Client: The target is ribonuclease HII from Pseudomonadota.

Target sequence: MKNIYPGLFDDLPFSLDEIVCGVDEAGRGPLAGPVFAAAVILDPNQPIDGLRDSKKLSEAKRDLLAPQIRAKALAWAIAEASEEEIDRLNILQASMLAMRRAVEALSTVPTLALIDGNRCPVMPIRGMAIIGGDDKVDSISAASILAKTARDAALVHLHAQYPEYCFDQHKGYGTKLHLERLHLHGASPVHRRSFAPVRNVIDLFGAQEVVA

Starting minibinder: MLRLLIYVPDDEALRRVIRFLRNLGPPGARITIQGPTRASAERVIRELREEFPSLEYHIIDDDDLR

Computed backbone of the complex, before any changes:
Amino acid sequence: MKNIYPGLFDDLPFSLDEIVCGVDEAGRGPLAGPVFAAAVILDPNQPIDGLRDSKKLSEAKRDLLAPQIRAKALAWAIAEASEEEIDRLNILQASMLAMRRAVEALSTVPTLALIDGNRCPVMPIRGMAIIGGDDKVDSISAASILAKTARDAALVHLHAQYPEYCFDQHKGYGTKLHLERLHLHGASPVHRRSFAPVRNVIDLFGAQEVVA
Amino acid sequence: MLRLLIYVPDDEALRRVIRFLRNLGPPGARITIQGPTRASAERVIRELREEFPSLEYHIIDDDDLR
Repeated sequence: MKNIYPGLFDDLPFSLDEIVCGVDEAGRGPLAGPVFAAAVILDPNQPIDGLRDSKKLSEAKRDLLAPQIRAKALAWAIAEASEEEIDRLNILQASMLAMRRAVEALSTVPTLALIDGNRCPVMPIRGMAIIGGDDKVDSISAASILAKTARDAALVHLHAQYPEYCFDQHKGYGTKLHLERLHLHGASPVHRRSFAPVRNVIDLFGAQEVVA
Repeated sequence: MLRLLIYVPDDEALRRVIRFLRNLGPPGARITIQGPTRASAERVIRELREEFPSLEYHIIDDDDLR
């Protein structure tokens, strides 16, 4: 009998023999930069305090937790889907691709992936979607932290390449500042051209180009 | 360029990463490695560079938590 707890059998999403990773993405909303995803297999012998409150975590607290997750997890991986892939696929499918890549890059093969949200990527292993999973499941919370901190760092690096857009401040989100810079300078190579605010600016810049 | 950040603790993990990169398909990736020590991560990168010389490689500096 492989997953027996009297009274809990129908409530458990998986058997106790599973090698379980938690998975989450970061960066579906921004106008620029890739979407990131992380997959994490936690070590029950090395617990990490504070994971259950991931929605309430400050940037500073996430920055403290990310190195601890990387040091204490049994396995972890972080992957992205590029701006070009977002434009070619769409943001939903690109986030699914990033999540699949993160799971497939894990150095230990999981038997079950617990995915934040209401939809699973297509993967060679079994997945289960957990609505609000980043607040309910420690491994999903850990994945959320790793994905978010890695994406924020990537946007800080993009700021060095394209300082005119202030990516270090808004991390690519469509803030007033970002939209002002986007209208002033046009779209950069790292902007998501299929997103409406970006496409509108591209159209405006193209309309100003006159061909005699 | 795709960003991948991966924990690689041993040779079995390295072989899995090599297989993953061969099947990934697209040219141009930036790979960041964490190992049990910085020296082990440097060794992993040397082996990956032999197989995939055109990729970019970096090391996570988390030595405060090792």

Consultant: All the structures and binding effects we discuss are computed predictions, not measurements.

Client: What does D63A do? The binder's D63 sits in a loop and has no lasting contact with the target.

Consultant: Predicted affinity rises sharply, and this variant becomes the current lead. A63 has no lasting contact either, so the contacts don't explain the gain. Removing a charge from a run of aspartates may ease repulsion within the binder.

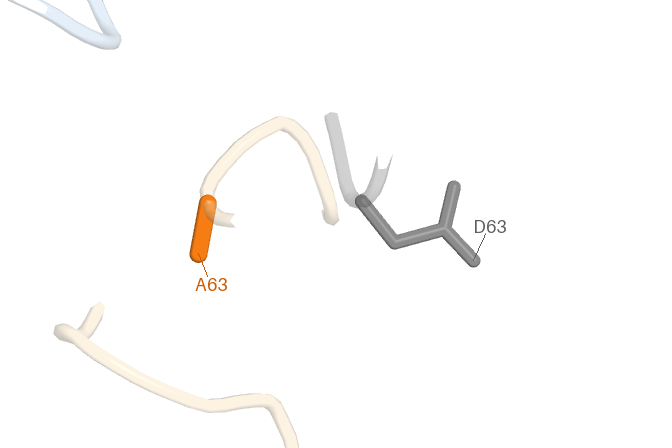
D63A, with the old binder overlaid on the new pose and no target residue near enough to draw; close-ups show old side chains in gray, new ones in orange and target residues in blue. Here and below, any dashes link polar atoms that lie close in one sampled model; only those that persist from model to model count as bonds in the text.

Client: And M1I? M1 opens the binder's first strand and just grazes the target's E80.

Consultant: Predicted affinity is lower, so M1 stays. Isoleucine grazes E80 too, leaving no clear cause at the interface.

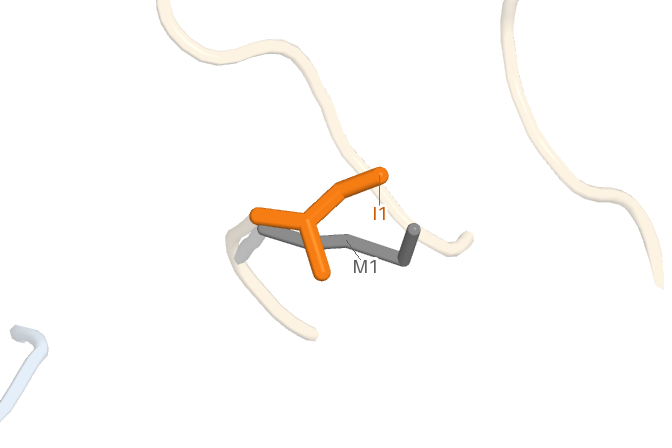
M1I, with no target residue near enough to draw.

Client: On that strand, R3 lies against the target's F36, E80 and A154, and holds E80 through a salt bridge and a hydrogen bond between backbones. What about R3E?

Consultant: Predicted affinity is about unchanged, and the current lead stands. However, the binder adopts a different pose, in which E3 has no stable contact. Glutamate may be repelled by E80, and the tie doesn't show that it suits the original site.

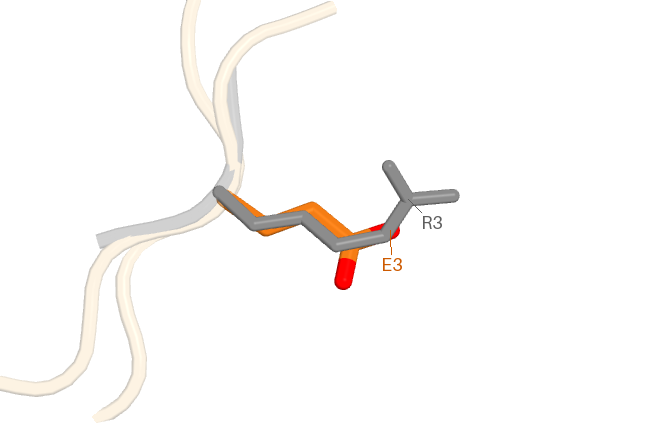
R3E, with the old binder overlaid on the new pose and no target residue within drawing range.

Client: What happens with L5K? L5, also in the first strand, rests on the target's W76 and I78, and its backbone hydrogen-bonds to that of I78.

Consultant: Predicted affinity falls steeply, and the variant has no reliable pose. Leucine probably shields a hydrophobic patch where binder and target strands pair, a costly place to bury lysine's charge.

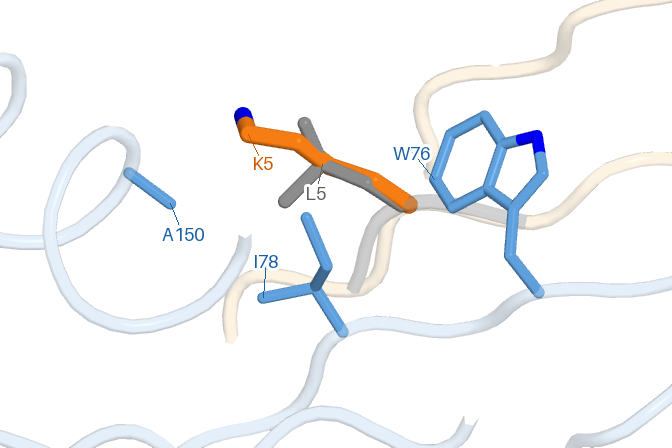
L5K with the target's W76, I78 and A150.

Client: How about L5H, replacing the same leucine over W76 and I78?

Consultant: Again predicted affinity is far lower, and the binder can't be placed with confidence. Histidine is usually neutral but still polar, so both replacements suggest a need for a nonpolar side chain. L5 stays.

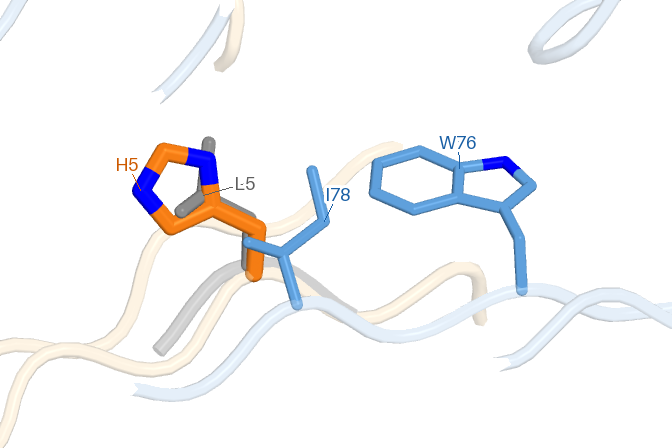
L5H with the target's W76 and I78.

Client: Suppose R3K is paired with L24A. R3 contacts the target's F36, E80 and A154, while L24, in the binder's first helix, brushes the target's R101.

Consultant: That variant has much lower predicted affinity and is set aside. No dependable pose emerges. Lysine keeps the charge but lacks arginine's flat guanidinium group, and alanine may loosen the binder's core. Either could be responsible.

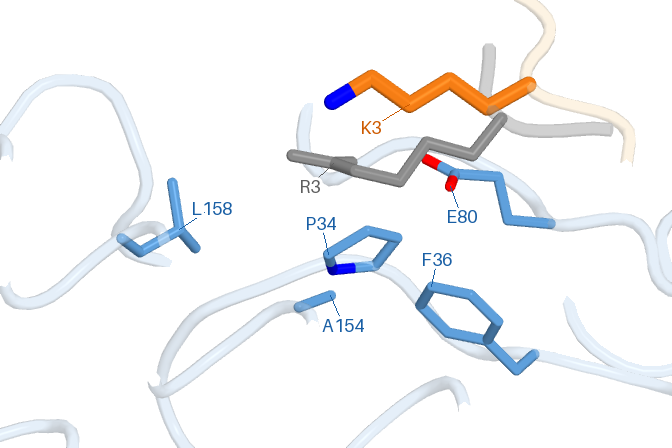
R3K with the target's P34, F36, E80, A154 and L158.

Client: And R3K with M1L? That alters the binder's salt bridge to the target's E80 and the methionine grazing it.

Consultant: Predicted affinity falls heavily, with no trustworthy pose, so neither is kept. Lysine is common to both pairs, which hints that positive charge alone is insufficient, though no variant isolates it.

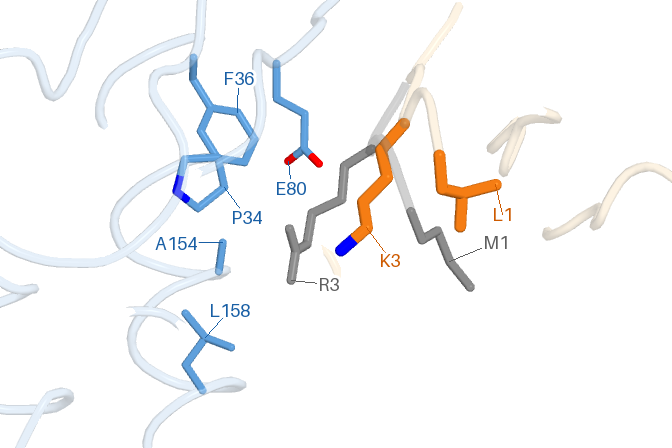
R3K and M1L with the target's P34, F36, E80, A154 and L158.

Client: In the current lead, L2 on the first strand sits against the target's E80 and S82. How does L2F fare?

Consultant: Predicted affinity falls, and leucine remains. F2 meets the target's E80 and R101, the binder's I6 shifts from the target's A105 to A77, and R3 loses its backbone pairing with E80. The larger ring may pry the strand out of position.

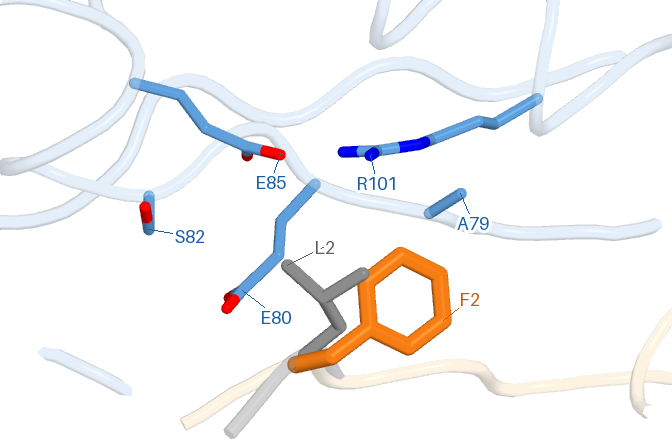
L2F with the target's A79, E80, S82, E85 and R101.

Client: What of I31V in the binder's second strand, together with T37S in a loop? Neither original residue keeps contact with the target.

Consultant: Predicted affinity is higher, and both mutations join D63A in the current lead. The new residues also stay off the target, while the binder's L4 loses its packing against the target's A79. That doesn't account for the gain, and neither mutation can be credited alone.

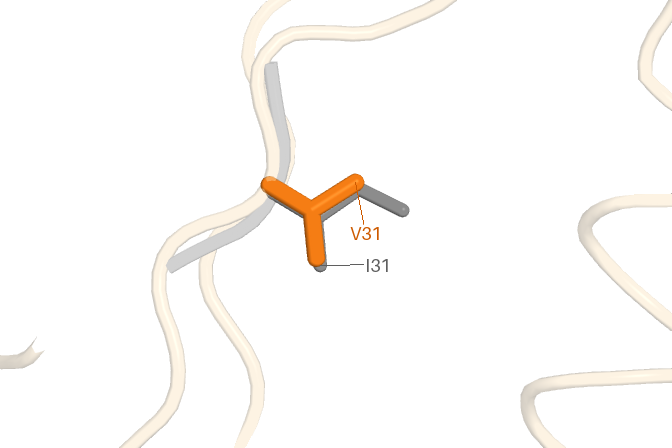
I31V, with no target residue close enough to show.

Client: Consider R3F with R66E. R3 still grips the target's F36, E80 and A154. R66, at the binder's tail, lies against the target's A71 and hydrogen-bonds to its backbone.

Consultant: There is a large fall in predicted affinity, so both arginines stay. The pose changes, and neither new residue holds a contact. Losing either arginine's interactions could be the cause.

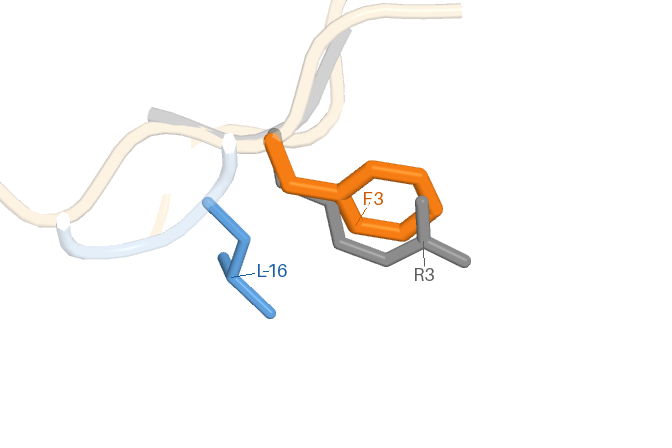
R3F with the target's L16, the old binder overlaid on the new pose.

Client: What about D61T? D61 is another binder loop aspartate without a persistent target contact.

Consultant: Predicted affinity is lower, and D61 is retained. T61 has no persistent contact either, but the binder's D62 and L65 leave the target's P67. The binder's Q34 trades its hydrogen bond to the target's W76 for one to the backbone of R70, and L4 regains the target's A79. The loop probably rearranges, so removing an aspartate here is no general recipe.

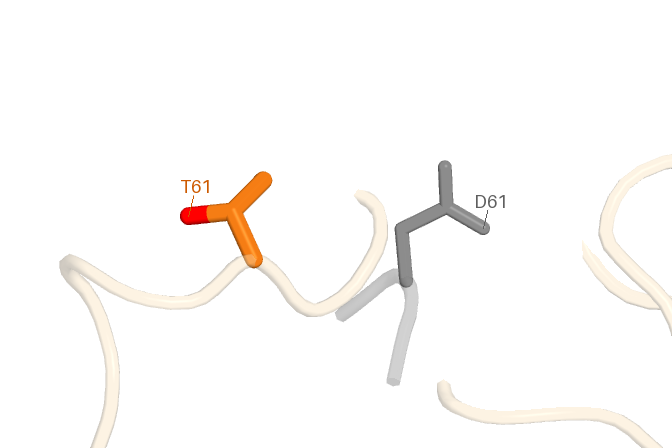
D61T, with the old binder overlaid on the new pose and no target residue close enough to show.

Client: Q34, on the binder's second strand, leans on the target's R70 and W76 and hydrogen-bonds to W76. What does Q34Y do?

Consultant: It leaves predicted affinity far lower, so Q34 stays. The binder's placement becomes uncertain. A rigid, bulky tyrosine probably can't reproduce glutamine's fit and hydrogen bond beside the tryptophan.

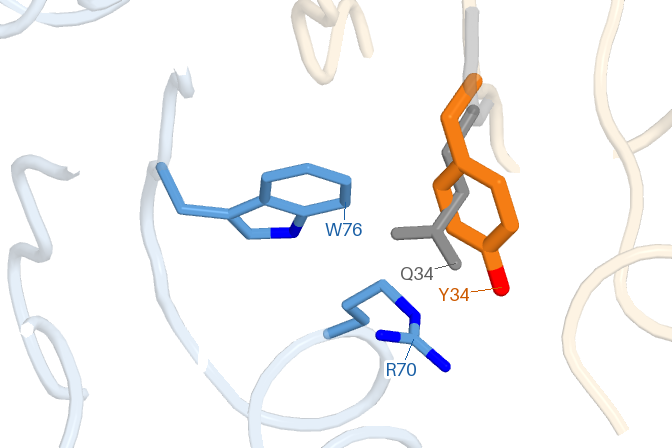
Q34Y with the target's R70 and W76.

Client: And I6M with R16S? I6, in the binder's first strand, touches the target's A105. R16, in its first helix, lies along the target's S107 and V109 and hydrogen-bonds to the backbone of L106.

Consultant: Predicted affinity holds roughly level, and the current lead is unchanged. M6 still covers A105, whereas S16 only skims L106. The binder's L4 picks up the target's A79, and L65 lets go of the target's P67. R16 may be dispensable, or methionine may offset its loss.

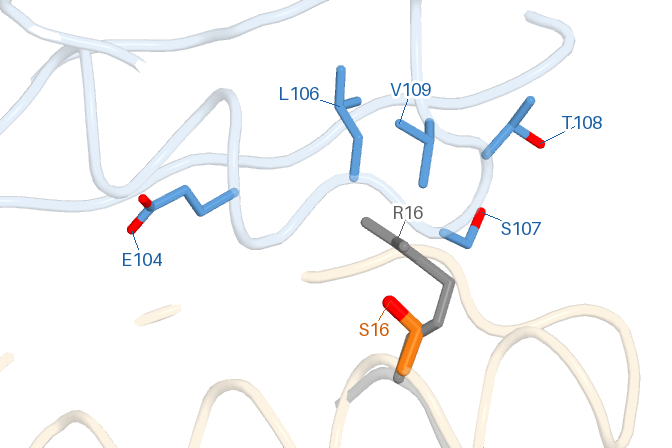
R16S with the target's E104, L106, S107, T108 and V109.

Client: L4, in the binder's first strand, makes only glancing contact with the target's I78, A79 and A105. How does L4E come out?

Consultant: Predicted affinity falls a long way, so L4 is kept. No convincing pose remains. Light as those contacts are, the surroundings are nonpolar, and glutamate would probably shed water without finding a partner for its charge.

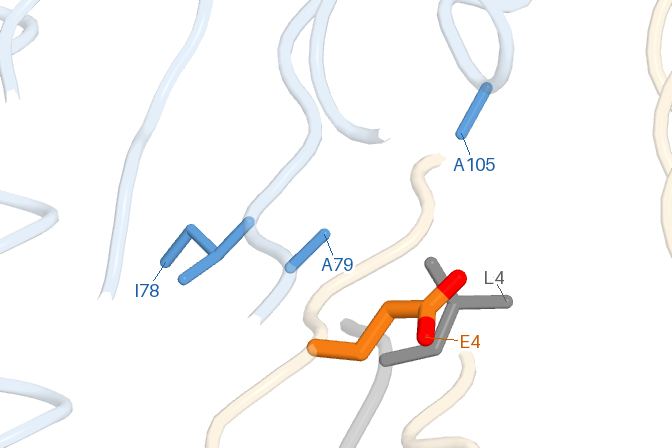
L4E with the target's I78, A79 and A105, the variant overlaid on the earlier design's pose.

Client: What about R3G alone? It removes the binder side chain that spans the target's F36, E80 and A154.

Consultant: Predicted affinity is much lower, and arginine stays. G3 preserves the backbone hydrogen bonding to E80 but loses the packing and salt bridge. The binder's R30 now forms a salt bridge with E80, L2 moves from the target's S82 to R101, and L4 reaches the target's A79. Backbone pairing thus seems insufficient in this pose, and glycine may also make the strand too flexible.

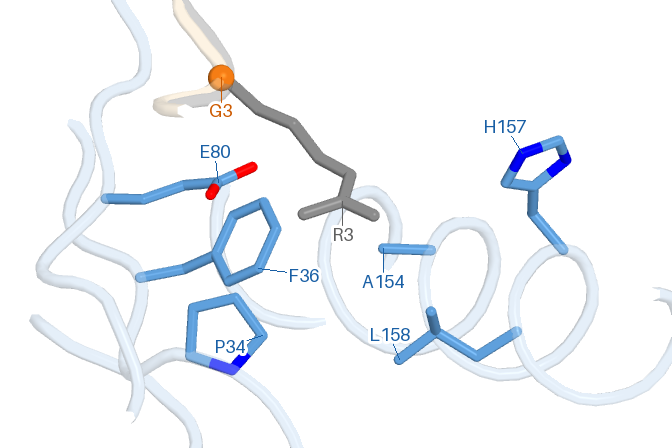
R3G with the target's P34, F36, E80, A154, H157 and L158.

Client: What happens with I6L, where the binder's isoleucine rests on the target's A105?

Consultant: Predicted affinity rises, making this variant the current lead. L6 lightly touches the target's W76, A77, I78 and A105, and the binder's L4 settles onto A79. The binder's R16, D62 and R66 lose packing against the target's S107, P67 and A71, respectively. Leucine branches farther from the backbone and may seat the strand better, though these mixed changes don't settle the reason.

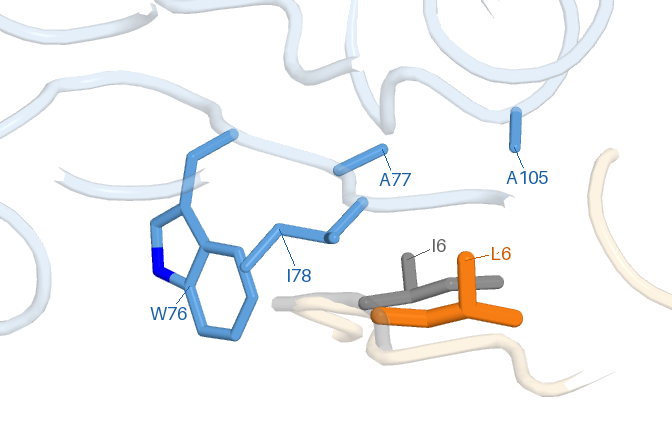
I6L with the target's W76, A77, I78 and A105.

Client: Which design is best overall?

Consultant: The one carrying I6L, I31V, T37S and D63A. Its predicted affinity is far higher than the starting design's, and its interface is modelled with confidence.

Final sequence: MLRLLLYVPDDEALRRVIRFLRNLGPPGARVTIQGPSRASAERVIRELREEFPSLEYHIIDDADLR

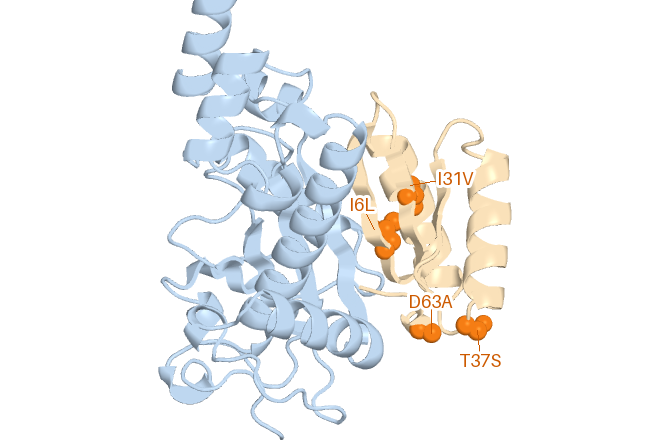
The final complex, with the target in pale blue, the binder in pale orange and side chains that differ from the start as orange spheres.

Client: So what does this target want from a binder?

Consultant: The predictions favor a strand that pairs with the target's own, with the backbones of binder positions 3, 5 and 7 bonding to the target's E80, I78 and W76. In this pose they favor arginine at 3 for the target's F36, E80 and A154, and leucine at 2, 4, 5 and 6. Position 4 faces the target's A79, and 5 covers W76 and I78.

Glutamine at binder position 34 hydrogen-bonds to W76, which the binder's Y7 and I60 also flank. The binder's F20 and L24 lie on the target helix around R101, and L65 meets the target's P67, although no variant changes any of those five supporting residues alone.

The predictions disfavor charged or polar side chains at 5, a negative charge at 4, glycine at 3 and bulky rings at 2 or 34. Positions with little or no contact matter too: the favored choices are M1, D61, A63, and V31 together with S37, for reasons the contacts leave open.